Q: The target is the crossover junction endodeoxyribonuclease RusA from Pasteurellaceae.

Target sequence: MVELILPYPPSVNDYWRWVSKTRRVVCKRGKDYQWATFLATRNKPKFGGQVEIECDVYFPDNRDRDLDNLGKCILDSLVYSKVIVDDSRKYVKKLTFEDKGNQKGGAVIVRIKERLNVN

Starting antibody Fv, with heavy (HC) and light (LC) chains each numbered sequentially: VH: QVQLVQSGAEVKKPGASVKVSCKGSGYAFRFNPIHWVRQAPGQRLEWIGEIQPLFNETRYNQKFKGRVTLTVDISASTAYMELSSLRSEDTAVYYCARATVEFKLLDIWGQGTLVTVSS VL: DVVMTQSPLSLPVTPGEPASISCRSSQSLLDNNGMNFLNWYLQKPGQSPQLLIYGASNRFSGVPDRFSGSGSGTDFTLKISRVEAEDVGVYYCMQVFQLPLTFGQGTKVEIK

Backbone model:
């Protein structure tokens, strides 16, 4: 099992920018998030198979925000850092988010474990 | 006000140990890694290691592995660096520094602790 | 270990004149998305280091715009467009690409 702390992610629209109807590129805030993820994971085990991922979310403020919108940026940064192979259902078999309340600046505690028994 | 306050200067003999404290305030101590960096007189900055308080997870510069131990006391918001088997070349100013959650930047540094090793 | 090499090691400057500091790494600090894992610090006389630039070119909060960083891969530059008296001290580049984290030798900037 791998444990890491990431920043509260940018929105999907702050992470990516569309350059055509079918293509998008990573914006500065997305690259900064990839930087943070790389630094948090550079000396941690990488997963080559199926994983389960749990996220404890500390929100930066008390604005109403959707928990499930966080996953795209977090998972993309984990794929970018090669901590997981891909964010498709072939590889990510469980993804949970738990609201842990507020913390100035925000944070996400990410726990990743190998899915060992997949019948 | 975010700050890191270190323990006072130490004078030690070769072969002894030293333990430097670093107390954080004004932020959620458990989320931010604490790094330790030293500077011998007239020399460059040298990274010793880091500790993630929440996971009690350490990384050491191999140069110091076996002689350095990093610990934390979350309830006291204090990190510790212990360096054993001291030599004269360990005479340096020892700094603690906080890594930001967002970009893992060493944005806040302690005032430094002079450790003098002489016979 | 990634070796960081700075030049010059000593840089006397006249107030109001520009200054330029070079930093080279023994291996590329550039990732696949074009990010460079190189930071710059200033240590003023008698003080702890302070962060100036991160990611080769991004100014940290509160850093004056006379400071700029550039470069990519193995070659990086810090520029001060007009040196002021408060800018004296030792400038360090630092790679954050891999452990152990490593610093350059430092460049001492002083008013001549």
């Amino acid at each position: 099992m791998v444990e890491l702390i990431l920043p509260y992610p940018p929105s999907v629209n702050d992470y990516w920018r569309w350059v055509s109807k079918t293509r998008r590129v990573v914006c500065k805030r997305g690259k900064d998030y990839q930087w943070a993820t790389f630094l948090a994971t550079r000396n941690k085990p990488k997963f080559g198979g199926q994983v389960e991922i749990e996220c404890d979310v500390y929100f930066p403020d008390n604005r109403d925000r959707d928990l499930d919108n966080l996953g795209k940026c977090i998972l993309d940064s984990l794929v970018y850092s090669k901590v997981i192979v891909d964010d498709s259902r072939k590889y990510v078999k469980k993804l949970t988010f738990e609201d842990k309340g507020n913390q100035k600046g925000g944070a996400v505690i990410v726990r990743i474990k190998e899915r060992l028994n997949v019948n | 006000q975010v700050q890191l306050v270190q323990s006072g200067a130490e004078v030690k003999k070769p072969g002894a140990s030293v333990k430097v404290s670093c107390k954080g305030s004004g932020y959620a101590f458990r989320f931010n890694p604490i790094h330790w960096v030293r500077q011998a007189p007239g020399q460059r900055l040298e990274w010793i290691g880091e500790i993630q308080p929440l996971f009690n997870e350490t990384r050491y510069n191999q140069k110091f592995k076996g002689r350095v131990t990093l610990t934390v006391d979350i309830s006291a918001s204090t990190a510790y660096m212990e360096l054993s088997s001291l030599r004269s070349e360990d005479t340096a100013v020892y700094y603690c520094a906080r890594a930001t959650v967002e970009f893992k930047l060493l944005d806040i540094w302690g005032q430094g602790t002079l450790v003098t090793v002489s016979s | 270990d990634v070796v960081m090499t700075q030049s010059p090691l000593s840089l006397p400057v006249t107030p109001g004149e520009p200054a330029s500091i070079s930093c080279r790494s023994s291996q590329s600090l550039l990732d696949n998305n074009g990010m460079n894992f190189l930071n710059w610090y200033l240590q003023k006389p008698g003080q702890s280091p302070q962060l100036l630039i991160y990611g080769a070119s991004n100014r940290f909060s509160g850093v004056p715009d006379r400071f700029s960083g550039s470069g990519s891969g193995t070659d990086f530059t810090l520029k001060i467009s007009r040196v002021e008296a408060e800018d004296v001290g030792v400038y360090y580049c630092m790679q954050v690409f891999q452990l152990p984290l490593t610093f350059g030798q430092g460049t001492k900037v002083e008013i001549k």

A: All structures and binding outcomes here are computational predictions, and none has been measured.

Q: What does tyrosine in place of LC Asn33 do?

A: The asparagine hydrogen-bonds to target Gln34 and rests against target Tyr80. Predicted affinity is about unchanged. The tyrosine still touches Tyr80 and bonds to its backbone instead of to Gln34, so the trade may be roughly even. The starting sequence remains the working design.

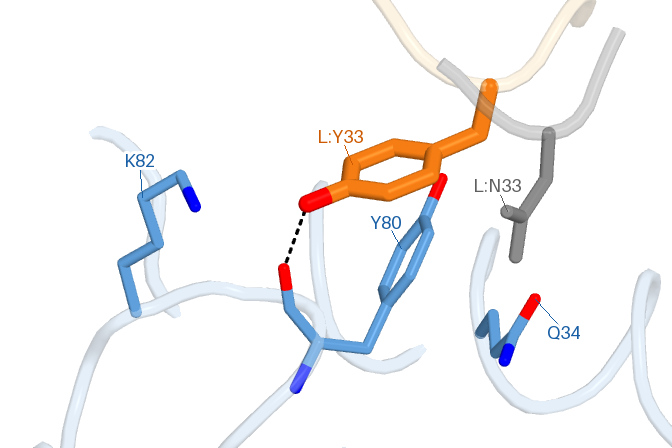
Tyrosine (orange) in place of LC Asn33 (gray), with target Gln34, Tyr80 and Lys82 (blue). Throughout, dashed lines are the polar contacts of just the one model drawn; the text goes by what most predictions agree on, which may be fewer bonds.

Q: And aspartate in place of LC Gly34?

A: The glycine has no consistent contact with the target. This mutation is predicted to boost binding and enters the working design. The aspartate finds no stable partner either, so the contacts leave the gain unexplained.

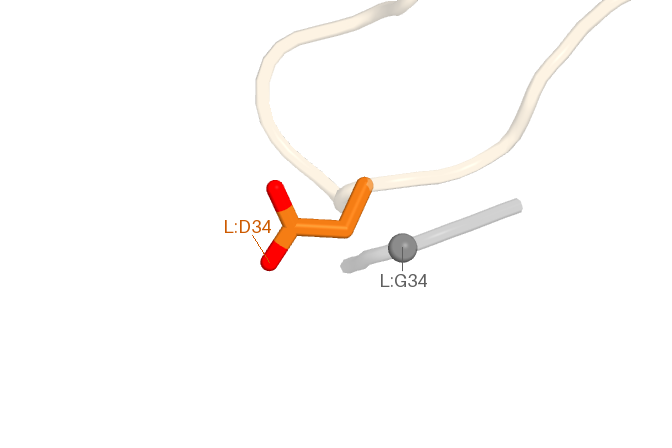
Aspartate in place of LC Gly34, with no target residue near enough to show.

Q: How about arginine in place of LC Asn36?

A: The asparagine only grazes target Trp35. The variant ranks about level and is not kept. Arginine is just as peripheral, which probably explains why little changes.

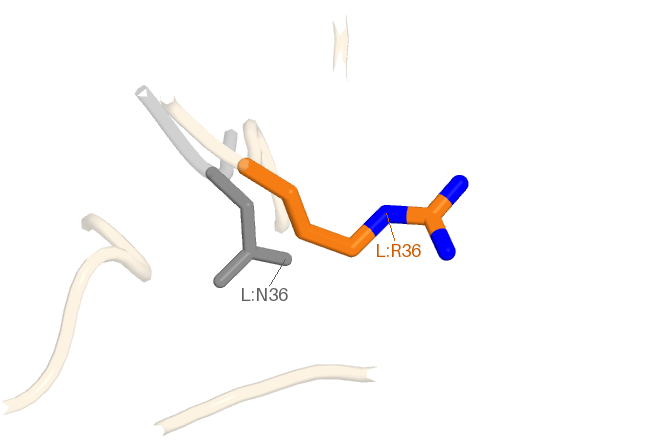
Arginine in place of LC Asn36, with no target residue close enough to draw.

Q: What happens with tyrosine in place of HC Phe55?

A: The phenylalanine lies across the target's strands, on Glu3, Leu4, Ile5 and Ile109. Tyrosine ranks worse. It keeps only Glu3 and Ile5, suggesting that the added hydroxyl fits poorly on this largely nonpolar patch.

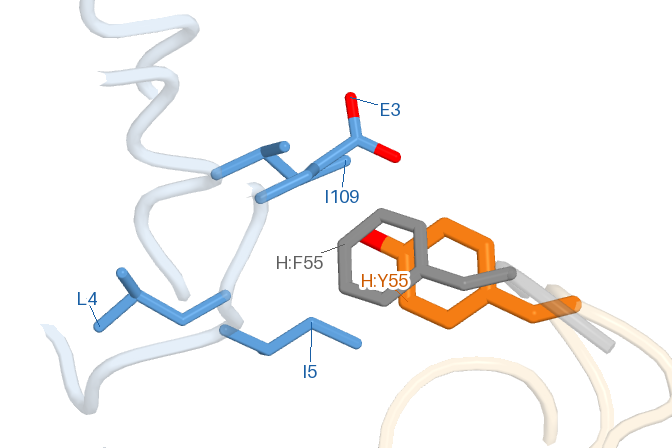
Tyrosine in place of HC Phe55, with target Glu3, Leu4, Ile5 and Ile109.

Q: What about glutamate in place of HC Lys104?

A: The lysine hydrogen-bonds to the backbone of target Ile5 and leans on target Leu39 and Ala40. The result is a predicted loss. Glutamate retains only Leu39, and HC Phe103 and LC Val96 lose contacts with target Trp35. A likely cause is that a carboxylate cannot donate a hydrogen bond to a backbone carbonyl.

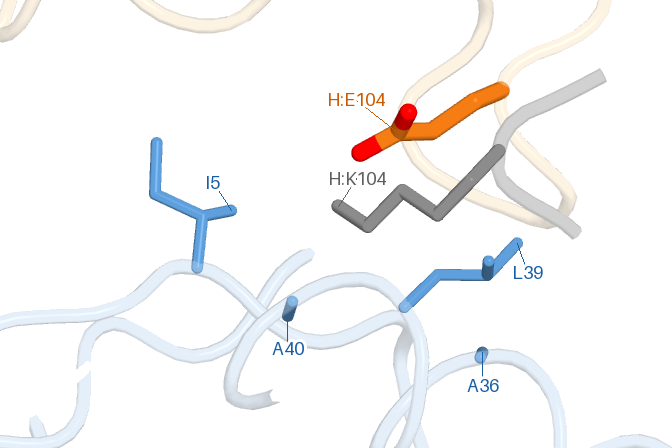
Glutamate in place of HC Lys104, with target Ile5, Ala36, Leu39 and Ala40.

Q: And arginine in place of HC Phe55?

A: This removes the ring covering target Glu3, Leu4, Ile5 and Ile109. Predicted affinity is far lower. Arginine forms a salt bridge with Glu3, but leaves the hydrophobic residues and approaches the positive target Arg111. The ion pair apparently cannot make up for lost packing and possible repulsion.

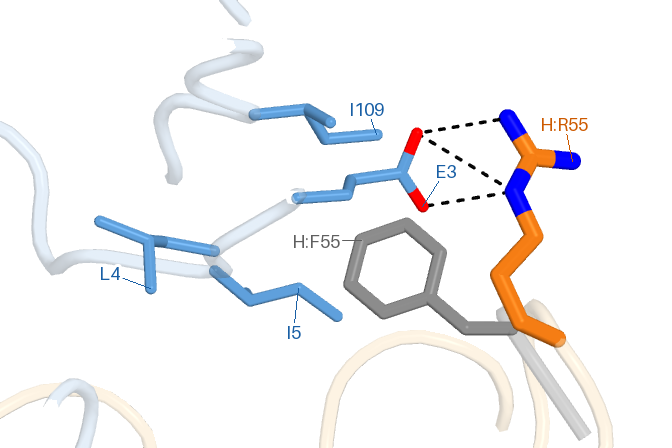
Arginine in place of HC Phe55, with target Glu3, Leu4, Ile5 and Ile109.

Q: How does valine in place of HC Phe31 fare?

A: This phenylalanine nestles among target Ile5, Tyr58, Gln103, Ala107 and Ile109. Valine is strongly disfavored by the calculation. The variant cannot be placed reliably on the target, so its contacts are unknown, though valine is plausibly too short to fill the site.

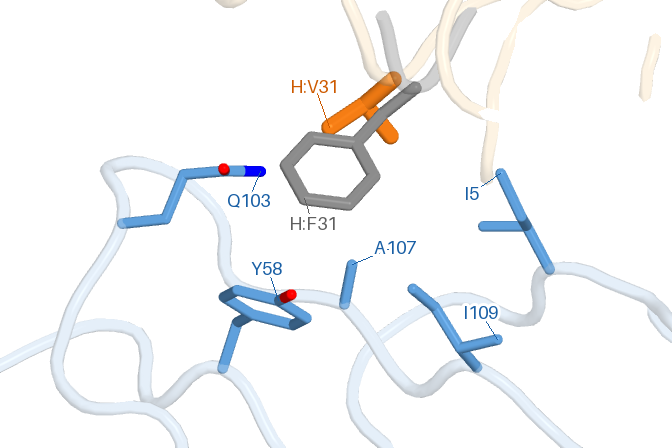
Valine in place of HC Phe31, with target Ile5, Tyr58, Gln103, Ala107 and Ile109.

Q: What if methionine in place of HC Val101 comes with tryptophan in place of LC Asn32 and glutamine in place of LC Phe97?

A: On the target, the valine touches Pro7, the asparagine brushes Lys82, and the phenylalanine meets Phe38. The combination is essentially neutral in the calculation and is set aside. Methionine adds target Ala107, tryptophan lies against target Phe38 and Tyr80, and glutamine bonds through its backbone to target Arg42. Meanwhile, HC Phe103 and HC Lys104 lose their hydrogen bonds to the target. Gains and losses may cancel, but the individual effects cannot be separated.

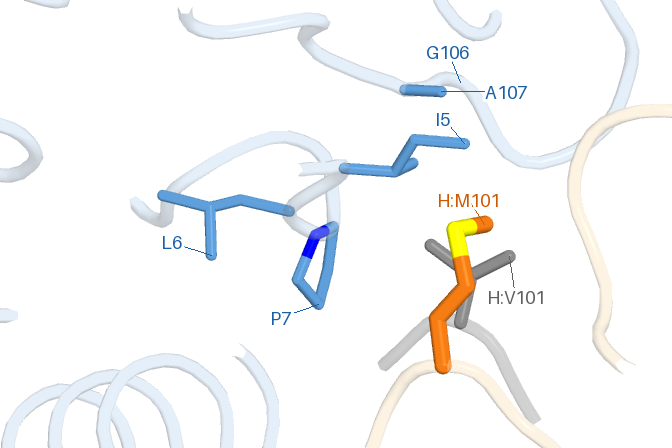
Methionine in place of HC Val101, with target Ile5, Leu6, Pro7, Gly106 and Ala107.

Q: What does isoleucine in place of HC Glu102 do?

A: The glutamate makes only glancing contact with target Pro7, Asp32 and Ala36. The mutation is predicted to diminish binding sharply. Isoleucine settles on Pro7, while HC Lys104 loses its bond to the backbone of target Ile5. That may contribute, but the previous variant loses the same bond and holds level, so the size of the drop is unexplained.

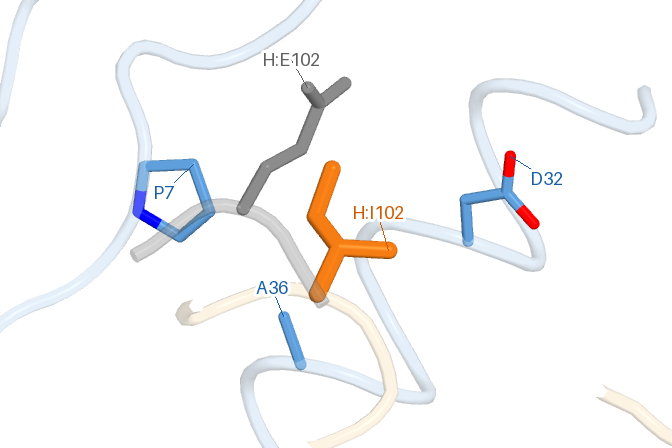
Isoleucine in place of HC Glu102, with target Pro7, Asp32 and Ala36.

Q: And valine in place of LC Leu101?

A: The leucine scarcely reaches target Arg42. Valine ranks better and joins the working design. Its own contact stays marginal, but LC Leu99 now presses against Arg42, perhaps because the smaller side chain lets the loop settle.

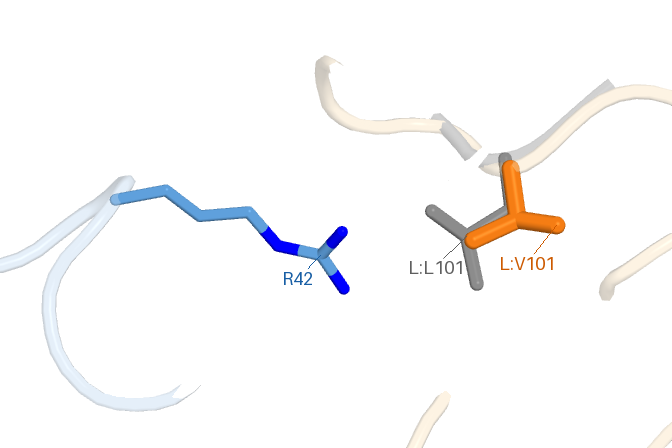
Valine in place of LC Leu101, with target Arg42.

Q: What about leucine in place of both HC Phe31 and HC Phe55, plus isoleucine in place of LC Val96?

A: The rings cover the target's strand surface around Ile5 and Ile109. The valine touches target Trp35 and Leu39, and its backbone bonds to target Arg42. This variant ranks worse. HC Leu31 keeps only target Gln103, HC Leu55 loses Ile109, and LC Ile96 preserves the valine's contacts. Reduced coverage of the strands is the likely cause, although no mutation is isolated.

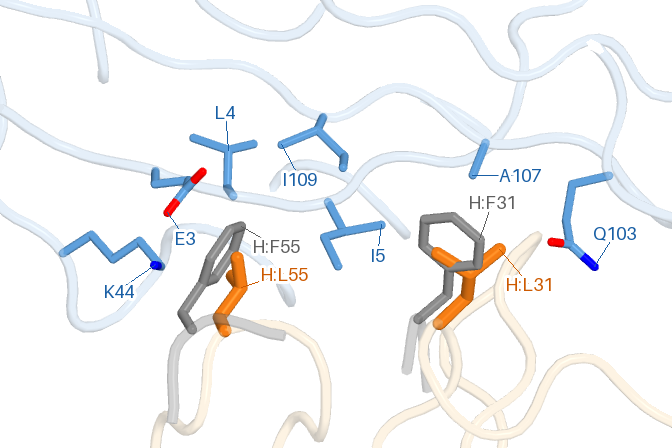
Leucine in place of HC Phe31 and HC Phe55, with target Glu3, Leu4, Ile5, Lys44, Gln103, Ala107 and Ile109.

Q: How about leucine in place of HC Phe103?

A: The phenylalanine sits against Asp32 on a target helix, with a backbone hydrogen bond to target Trp35. Leucine brings a predicted gain and is carried forward. It keeps both interactions and also fits against Trp35, while LC Tyr54 now bonds to Asp32 and touches Trp35. The smaller side chain may let both chains close around the helix.

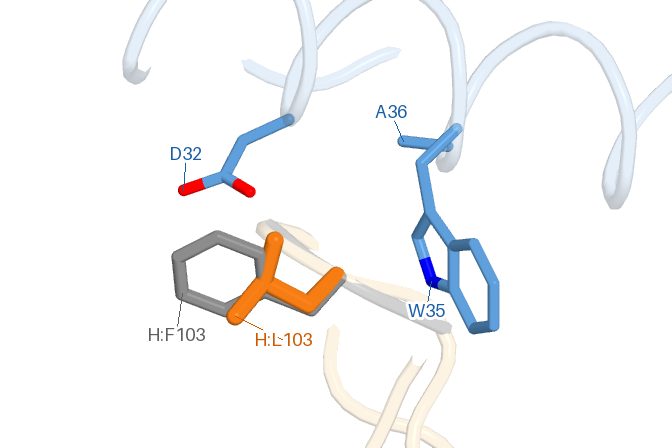
Leucine in place of HC Phe103, with target Asp32, Trp35 and Ala36.

Q: And tryptophan in place of that HC Leu103?

A: The leucine lies against target Asp32 and Trp35. Tryptophan ranks far worse, so leucine stays. The Asp32 contact and backbone bond survive, but this position, LC Asn39 and LC Tyr54 all stop packing against Trp35, and LC Tyr54 loses its bond to Asp32. This again suggests that bulk crowds the site.

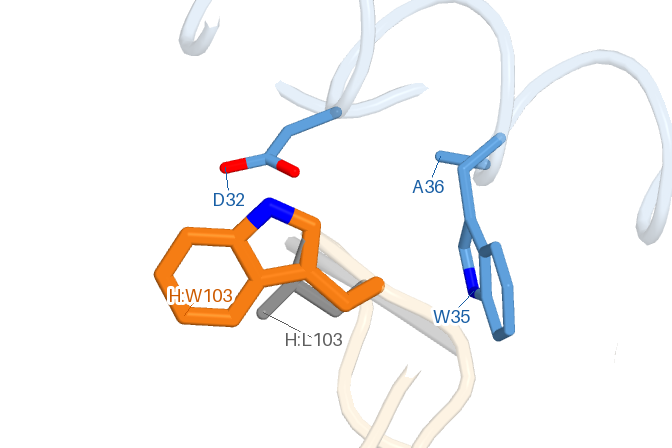
Tryptophan in place of HC Leu103, with target Asp32, Trp35 and Ala36.

Q: What comes of histidine in place of HC Arg59, phenylalanine in place of LC Asp31 and leucine in place of LC Val101?

A: On the target, the arginine touches Asn43, the aspartate hydrogen-bonds to Tyr80, and the valine skims Arg42. Predicted affinity is higher, and this becomes the working design. Histidine hydrogen-bonds to Asn43, phenylalanine spreads over target Phe38, Tyr80, Ser81 and Lys82, and leucine remains peripheral. LC Asn32 now bonds to the Tyr80 backbone, and LC Asp34 forms a salt bridge with target Lys31. Since valine outranks leucine at LC position 101 when compared alone, the gain probably comes from one or both of the other mutations.

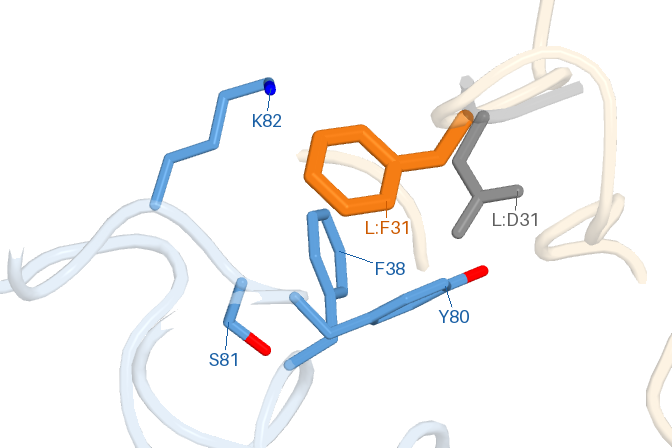
Phenylalanine in place of LC Asp31, with target Phe38, Tyr80, Ser81 and Lys82.

Q: Which design ranks best overall?

A: That last variant, which ranks far better than the start. It carries HC His59, HC Leu103, LC Phe31 and LC Asp34, with LC Leu101 restored.

Its sequence is: VH: QVQLVQSGAEVKKPGASVKVSCKGSGYAFRFNPIHWVRQAPGQRLEWIGEIQPLFNETHYNQKFKGRVTLTVDISASTAYMELSSLRSEDTAVYYCARATVELKLLDIWGQGTLVTVSS VL: DVVMTQSPLSLPVTPGEPASISCRSSQSLLFNNDMNFLNWYLQKPGQSPQLLIYGASNRFSGVPDRFSGSGSGTDFTLKISRVEAEDVGVYYCMQVFQLPLTFGQGTKVEIK

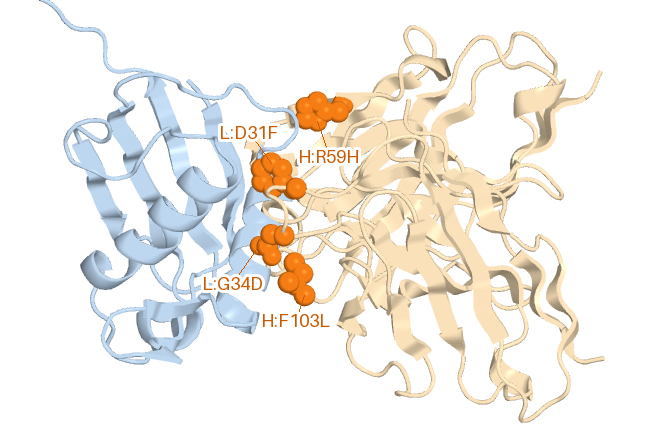
The final complex, with the target pale blue, the binder pale orange and side chains that differ from the start as orange spheres.

Q: What does this target want from a binder?

A: The predictions favor phenylalanines at HC 31 and HC 55 over the hydrophobic strands around target Ile5 and Ile109, and a hydrogen-bond donor, HC Lys104, reaching the Ile5 backbone. Beside target Trp35, they prefer a medium-sized leucine at HC 103, with LC Met35, LC Phe37, LC Tyr54 and LC Val96 completing the packing. An aromatic ring at LC 31 near target Phe38 and Tyr80 and histidine at HC 59 are favored, though only as part of a combination. Aspartate at LC 34 is favored individually.

The calculation disfavors small side chains at HC 31, polar or positive ones at HC 55, large rings at HC 103 and an acid at HC 104. It also strongly prefers glutamate to isoleucine at HC 102, so a residue with little target contact is not necessarily free to change.